Scientist: The target is an SRPBCC family protein from Glutamicibacter, possibly just one domain of it, and the binder is a nanobody.

The target sequence is: MVDVSTSIVIDRPLSMVAGYTMNPLNAPAWYRNIRSVRRLDQNDFGVGSRTAFEARFLGRDLSYTYEVTSMLEDEELVMATAQSPFPMRTTYRFEAMGPTATRVQSAQ

The starting nanobody is: QVQLVETGGGLVQPGGSLRLSCTASGFDLVFRGVTWYRQAPGKQRELVAVIPALFGNTNYTDSVRGRFTISRDNTKNMVYLQMNSLKPEDTAVYYCNVPNSSSWGQGTQVTVSS

Structure prediction before any mutation:
């Protein structure tokens, strides 16, 4: 089991960065290895929502389902596997660095 | 639909330099990884350089490593490819694109010729 934590500062306001990053349908925009993302429910996105991902890992295709386990507006999104070949968890945290800059921390 | 425009190409002598620009309209590149590709006549389009959006490192195909630098300017919503020490083998149409897009721009021609 490997925990990886990384952080970057994005030159955009907190609500813009958090709103964009917390939408799992946007993940292919910044993770080149994610080929497709599909919501599995029709309700508003929130805790308990499930999203199917298709990605490429080490030259092979990987399909997994993440479920939102925590969601705090402009603060935190936590997702963990509901169906996957192996357990995974992703945590995003957001912090304003001023009115036009945001720190994004990712832990996996 | 995503619209990307490539500019900055031209004719240069071997050893010369060019800076290509990738500009987006209608969306914010700050959240997108960007890849530069090139296609020489009669060849398949090949990856040249990658700059990730949020996490990860820039990367380059071996033939350009050390000579080309990909960078971004989020205030101008642009991504650049600085090409130094150009060789005739770098002659191609250069394109930028974002992950999982099937739309390609017109590209920008780079010609390295004595």
């Amino acid at each position: 089991m490997v925990d990886v934590s990384t952080s970057i500062v994005i030159d955009r306001p907190l609500s813009m960065v958090a709103g964009y990053t917390m939408n799992p349908l946007n993940a292919p925009a910044w993770y080149r290895n994610i080929r497709s993302v599909r919501r599995l429910d029709q309700n508003d996105f929130g805790v308990g929502s499930r999203t199917a991902f298709e990605a490429r890992f080490l030259g092979r295709d990987l399909s997994y389902t993440y479920e939102v386990t925590s969601m705090l507006e402009d603060e935190e999104l936590v997702m963990a596997t509901a169906q996957s070949p192996f357990p995974m968890r992703t945590t995003y945290r957001f912090e304003a660095m001023g009115p036009t800059a945001t720190r994004v921390q990712s832990a996996q | 639909q995503v619209q990307l425009v490539e500019t900055g190409g031209g004719l240069v002598q071997p050893g010369g330099s060019l800076r290509l620009s990738c500009t987006a309209s209608g969306f914010d590149l700050v959240f997108r990884g960007v890849t530069w590709y090139r296609q020489a006549p009669g060849k398949q389009r090949e990856l040249v350089a990658v700059i990730p959006a949020l996490f990860g490192n820039t990367n380059y195909t071996d033939s350009v490593r050390g000579r080309f630098t990909i960078s971004r300017d989020n205030t101008k919503n642009m991504v650049y490819l600085q090409m130094n020490s150009l060789k005739p083998e770098d002659t191609a149409v250069y394109y930028c694109n974002v992950p999982n897009s099937s739309s390609w721009g017109q590209g920008t021609q780079v010609t390295v010729s004595s």

Which site are we looking at?

Colleague: A surface of strands, helices and loops, formed mostly by the target's stretch from Thr6 to Asn33. Nothing here is measured: the structures and the effects of substitutions are all computed predictions. Numbering runs sequentially along each chain and follows no antibody scheme. Each trial is built on, and compared with, the best design so far, called the template.

Scientist: What does V30Y do in the binder's CDR1?

Colleague: It is expected to hurt. A small branched side chain becomes a large aromatic one, but neither design is placed reliably on the target, so contacts cannot explain the result.

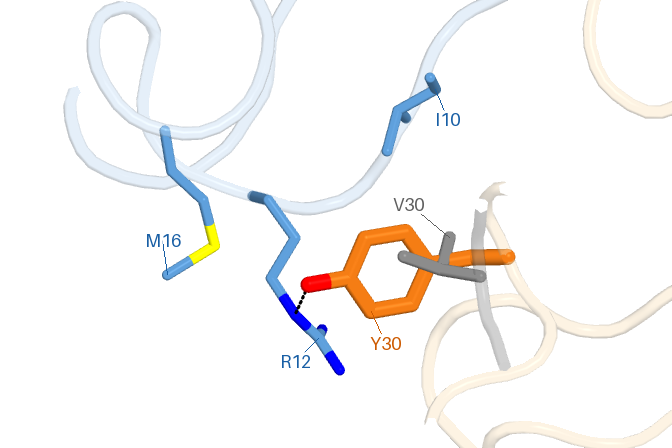
Binder substitution V30Y, with the old side chain in gray, the new one in orange, and target Ile10, Arg12 and Met16 in blue. Only one of the repeated predictions is pictured each time, with dashes for its possible hydrogen bonds; the description keeps to bonds found in a majority of the models.

Scientist: And R32S, in the same loop?

Colleague: Predicted binding is about the same. Trading a long, positive side chain for a short, polar one leaves the binder's placement uncertain, and the starting design remains the template.

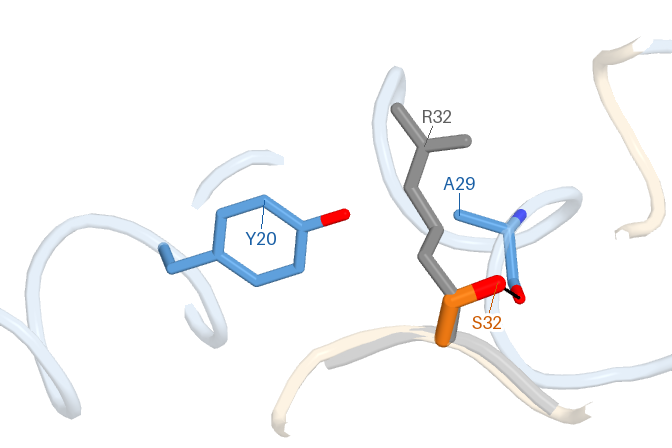
R32S, shown with target Tyr20 and Ala29.

Scientist: What about F31L+A53D, spanning CDR1 and CDR2?

Colleague: Predicted binding is weaker. The binder loses an aromatic ring and gains a negative charge, but with no dependable model of the complex, I can't say which matters.

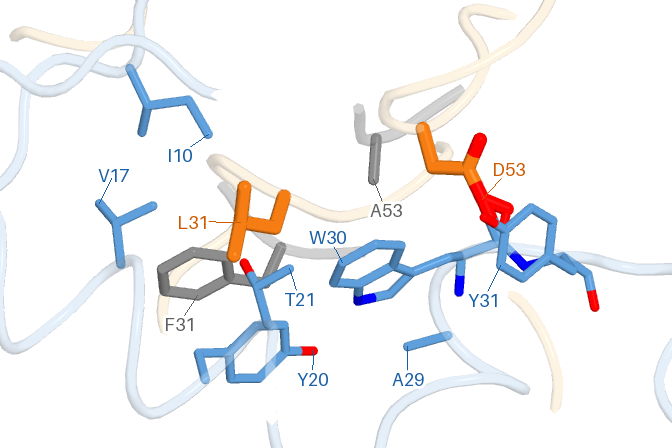
F31L+A53D, with target residues including Val17, Tyr20, Ala29 and Trp30.

Scientist: How does D28N fare in CDR1?

Colleague: It is expected to be a weaker binder. Asparagine keeps roughly the shape of aspartate without the charge, which hints that the charge is useful, though there are no trustworthy contacts to check.

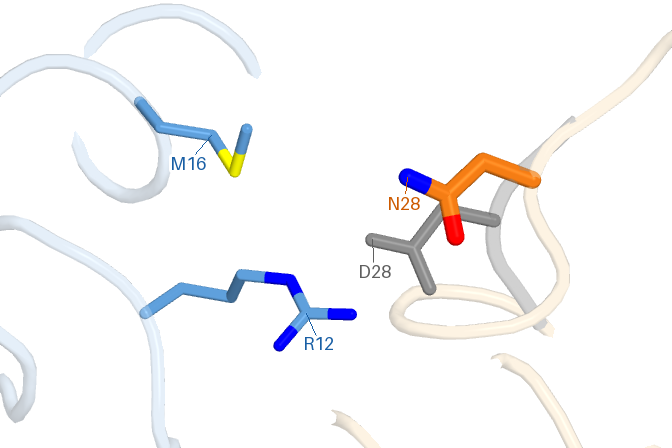
D28N, shown with target Arg12 and Met16.

Scientist: What happens with P52E in CDR2?

Colleague: The modelled interface improves greatly, and this becomes the template. The nanobody now has a well-defined position, with its Glu52 resting against target Trp30 and Arg32. Removing proline may free the loop's backbone, and glutamate may suit the nearby positive arginine, although no salt bridge appears between them.

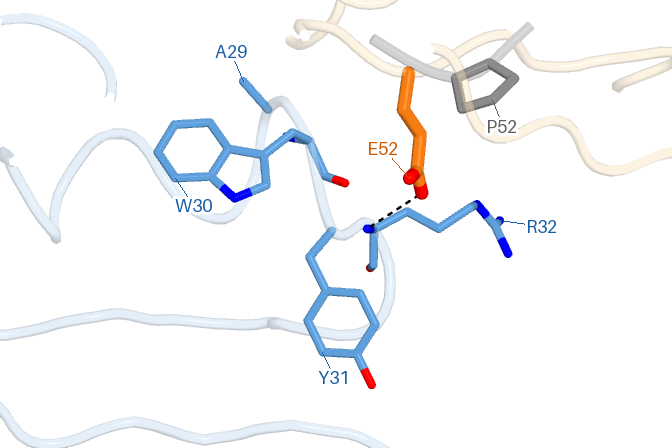
P52E, with target Ala29, Trp30, Tyr31 and Arg32.

Scientist: Staying in CDR2, what about L54N+N57D?

Colleague: That pair is expected to hurt badly. In the template, binder Leu54 nestles against target Ile10, Thr21 and Trp30, while binder Asn57 only grazes that tryptophan. The variant has no reliable placement. Losing leucine's nonpolar contacts seems the likelier cause, but this trial doesn't separate the substitutions.

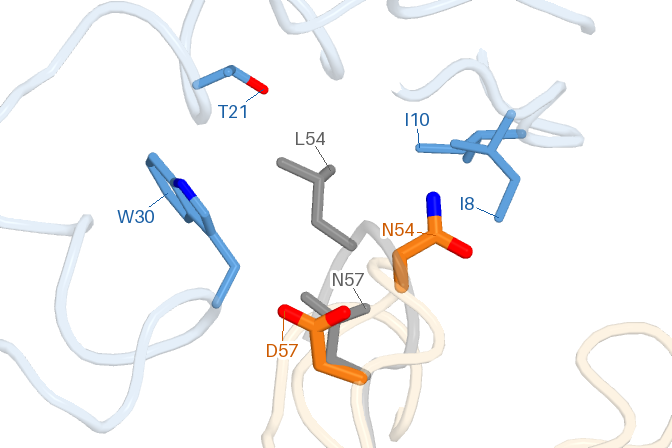
L54N+N57D laid onto the template's pose, with target Ile8, Ile10, Thr21 and Trp30.

Scientist: What does G33I do in CDR1?

Colleague: The modelled interface deteriorates, so glycine stays. Binder Gly33 only brushes target Ala29, whereas isoleucine forms a backbone hydrogen bond with it and lies along the target from Ala29 to Arg32. Binder Ala53 also gains a backbone hydrogen bond with target Trp30, and binder Asp28 and Val50 gain packing against target Arg12 and Arg32, respectively.

However, binder Phe31 loses target Met16, and binder Leu54 loses target Ile10 and Thr21. Those lost contacts may outweigh the gains.

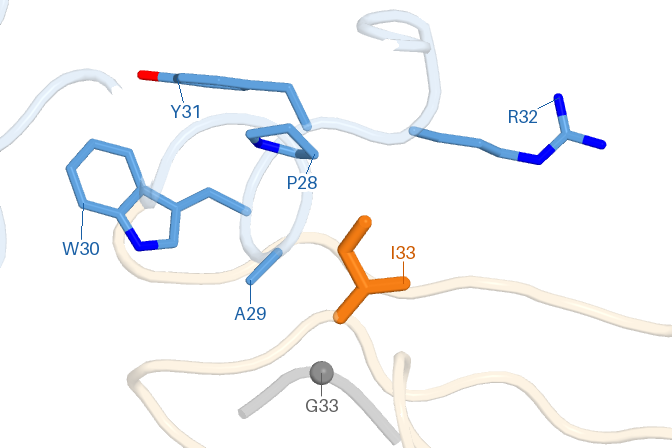
G33I, with the target stretch from Pro28 to Arg32.

Scientist: And D28Y?

Colleague: Predicted binding is much weaker. Binder Asp28 forms a salt bridge with Arg12 in a target loop. A bulky, neutral tyrosine cannot reproduce that charge pairing, and the complex becomes uncertain. Together with D28N, this suggests the position needs its negative charge.

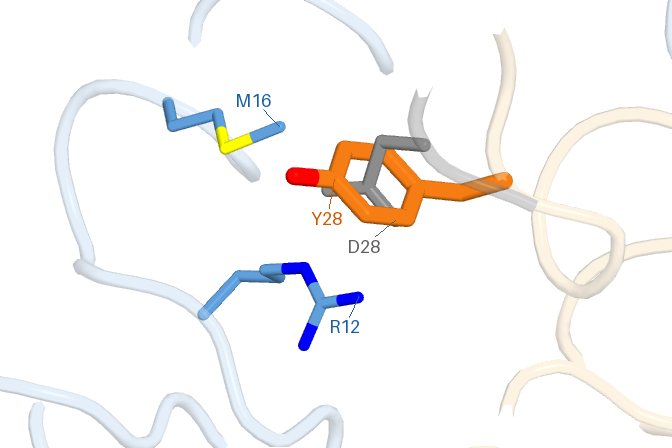
D28Y, shown with target Arg12 and Met16.

Scientist: How about L54Q on its own?

Colleague: It is expected to be a far weaker binder. Glutamine puts a polar amide where leucine meets target Ile10, Thr21 and Trp30, and no convincing binding arrangement remains. That patch appears to need a hydrophobic partner, which also fits the trial containing L54N.

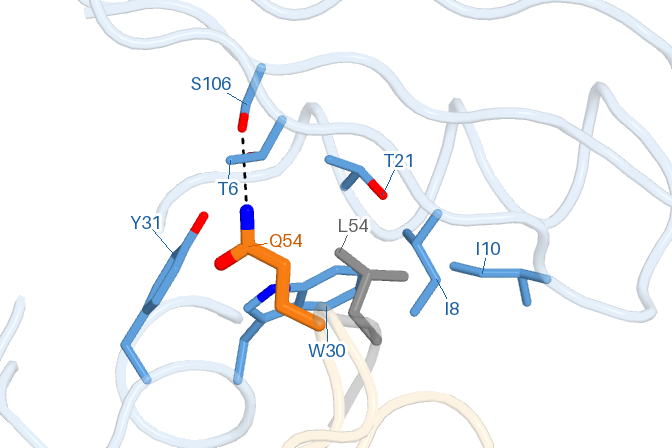
L54Q, with target residues including Ile8, Ile10, Thr21 and Trp30.

Scientist: What comes of L29V+A53G?

Colleague: Predicted binding is much stronger, and both substitutions enter the template. Binder position 29 has no consistent target contact as either leucine or valine. Binder Ala53 touches target Ala29 and shares a backbone hydrogen bond with it, while Gly53 bonds to the backbone of target Trp30 instead.

Binder Gly33 now takes up a backbone hydrogen bond with target Ala29, binder Phe31 reaches target Arg12, and binder Val50 meets target Arg32. Glycine may let the backbones fit together more closely, but this trial cannot credit either substitution alone.

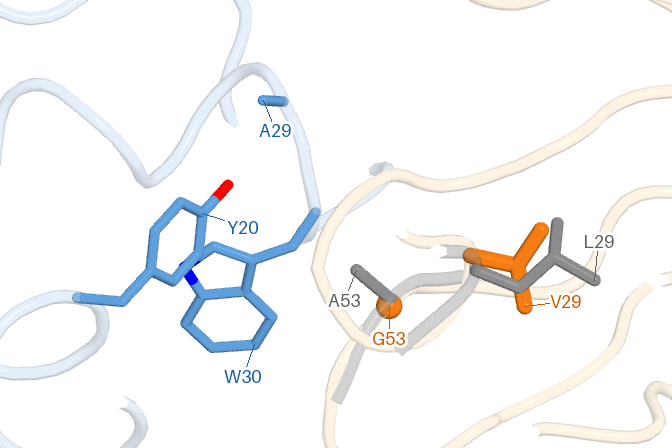
L29V+A53G, with target Tyr20, Ala29 and Trp30.

Scientist: What about F31H+G53R?

Colleague: The modelled interface deteriorates sharply. In the template, binder Phe31 sits among target Arg12, Met16, Val17 and Tyr20, and its backbone hydrogen-bonds to that tyrosine. Histidine is more polar, and arginine adds bulk where binder Gly53 meets the backbone of target Trp30. Either could explain why the variant has no settled position.

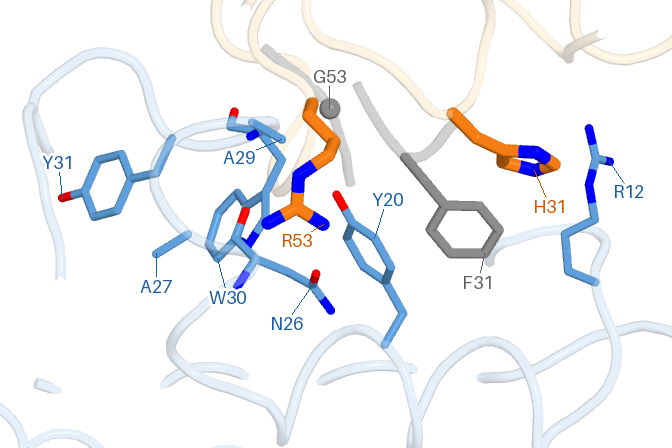
F31H+G53R laid onto the template's pose, with target residues including Arg12, Tyr20, Ala29 and Trp30.

Scientist: And F31A alone?

Colleague: It is expected to hurt severely. Alanine removes the ring that covers target Arg12 and the helical Met16, Val17 and Tyr20, and the binder's placement becomes unreliable. Alanine could still offer a backbone hydrogen bond, so the ring's packing is probably what counts.

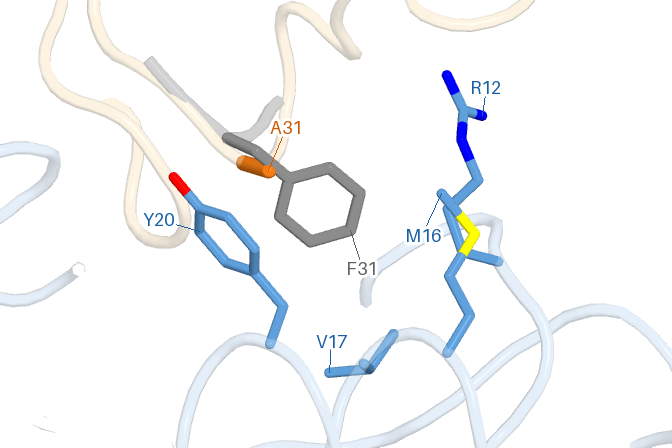
F31A, with target Arg12, Met16, Val17 and Tyr20.

Scientist: What does R32K do, next door on the binder?

Colleague: Predicted binding is weaker, so arginine stays. Both side chains are positive, and both make only glancing contact with target Tyr20 and Ala29. The contacts don't explain the difference.

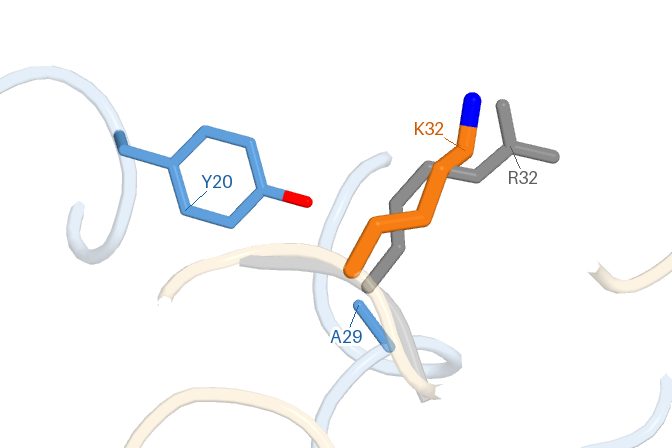
R32K, shown with target Tyr20 and Ala29.

Scientist: How does G33I fare on the current template?

Colleague: Here it is expected to help, and it is carried forward. Binder Ile33 keeps glycine's backbone hydrogen bond with target Ala29 and adds packing against target Ala29, Trp30, Tyr31 and Arg32, this time with no losses elsewhere. The two G33I trials differ only by L29V+A53G, so that pair seems to let isoleucine fit without displacing other contacts.

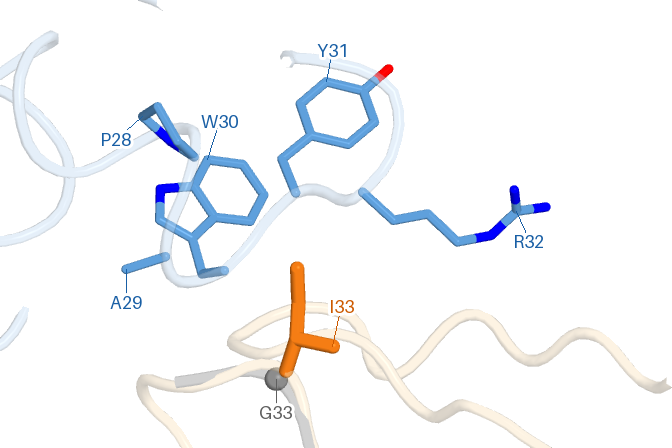
G33I, with target Pro28, Ala29, Trp30, Tyr31 and Arg32.

Scientist: What about G53A, restoring the original residue?

Colleague: It is expected to be a much weaker binder. Alanine touches target Trp30 but lacks glycine's backbone hydrogen bond to it. Binder Leu54 also loses target Ile10 and Thr21, and binder Phe55 loses target Trp30.

This isolates glycine's value in this template. Alanine does form that hydrogen bond in the earlier G33I trial, yet Leu54 loses the same contacts there. I infer that, alongside Ile33, even a methyl group at position 53 disturbs how CDR2 sits.

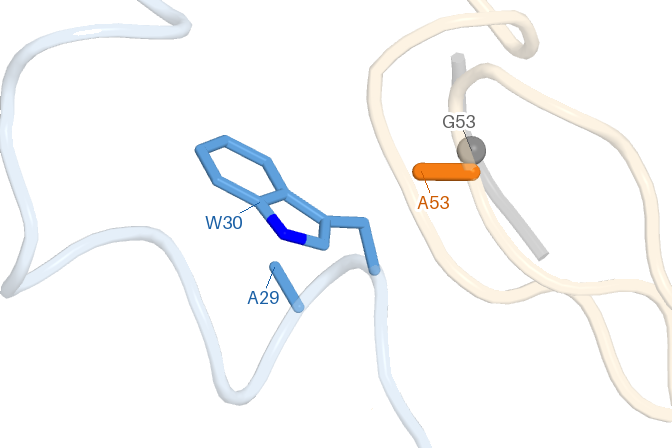
G53A, shown with target Ala29 and Trp30.

Scientist: And V30D+G53Y?

Colleague: Predicted binding is far weaker. Binder Val30 lies against target Ile10 and Arg12, so aspartate would put a charge beside a nonpolar isoleucine, even though the arginine might welcome it. Tyrosine puts a large ring where binder Gly53 bonds to target Trp30. The variant cannot be placed reliably, and either substitution could be responsible.

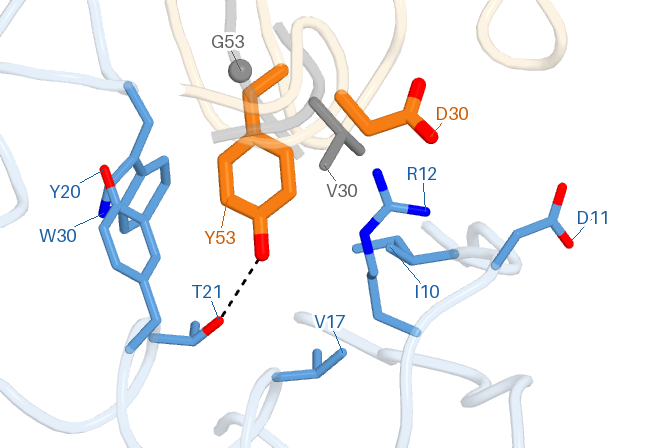
V30D+G53Y laid onto the template's pose, with target residues including Ile10, Arg12, Tyr20 and Trp30.

Scientist: Which design comes out best overall?

Colleague: The one carrying L29V+G33I+P52E+A53G. It is expected to be a far stronger binder than the start, and its interface is modelled with confidence.

Its sequence is: QVQLVETGGGLVQPGGSLRLSCTASGFDVVFRIVTWYRQAPGKQRELVAVIEGLFGNTNYTDSVRGRFTISRDNTKNMVYLQMNSLKPEDTAVYYCNVPNSSSWGQGTQVTVSS

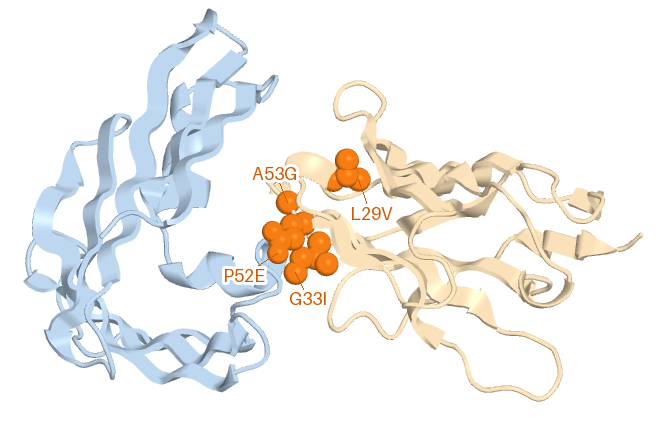
The whole final complex, with the target in pale blue, the binder in pale orange, and side chains that differ from the start as orange spheres.

Scientist: So what does this target want from a binder?

Colleague: The predictions favor an interface carried by CDR1 and CDR2, combining hydrophobic packing with backbone hydrogen bonds. In CDR1, that means negative Asp28 paired with target Arg12, compact nonpolar Val30 against target Ile10 and Arg12, and aromatic Phe31 over target Met16, Val17 and Tyr20. Branched, hydrophobic Ile33 covers target Ala29 through Arg32, but is favored only with L29V+A53G present.

In CDR2, they favor glutamate over proline at position 52, where the final design hydrogen-bonds to the backbone of target Arg32. They also favor Gly53 against the backbone of target Trp30, and hydrophobic Leu54 on target Ile10, Thr21 and Trp30. Binder Phe55 spreads across the target's strands and Trp30, binder Val50 and Asn59 touch target Arg32, and the backbone of framework Asn74 hydrogen-bonds to target Arg12, though no trial tests those positions.

The predictions argue against removing the charge at binder position 28, losing the ring at 31, adding a side chain at 53, or making 54 polar. They also favor judging each substitution across the whole interface, since new contacts in one loop can come with losses in another.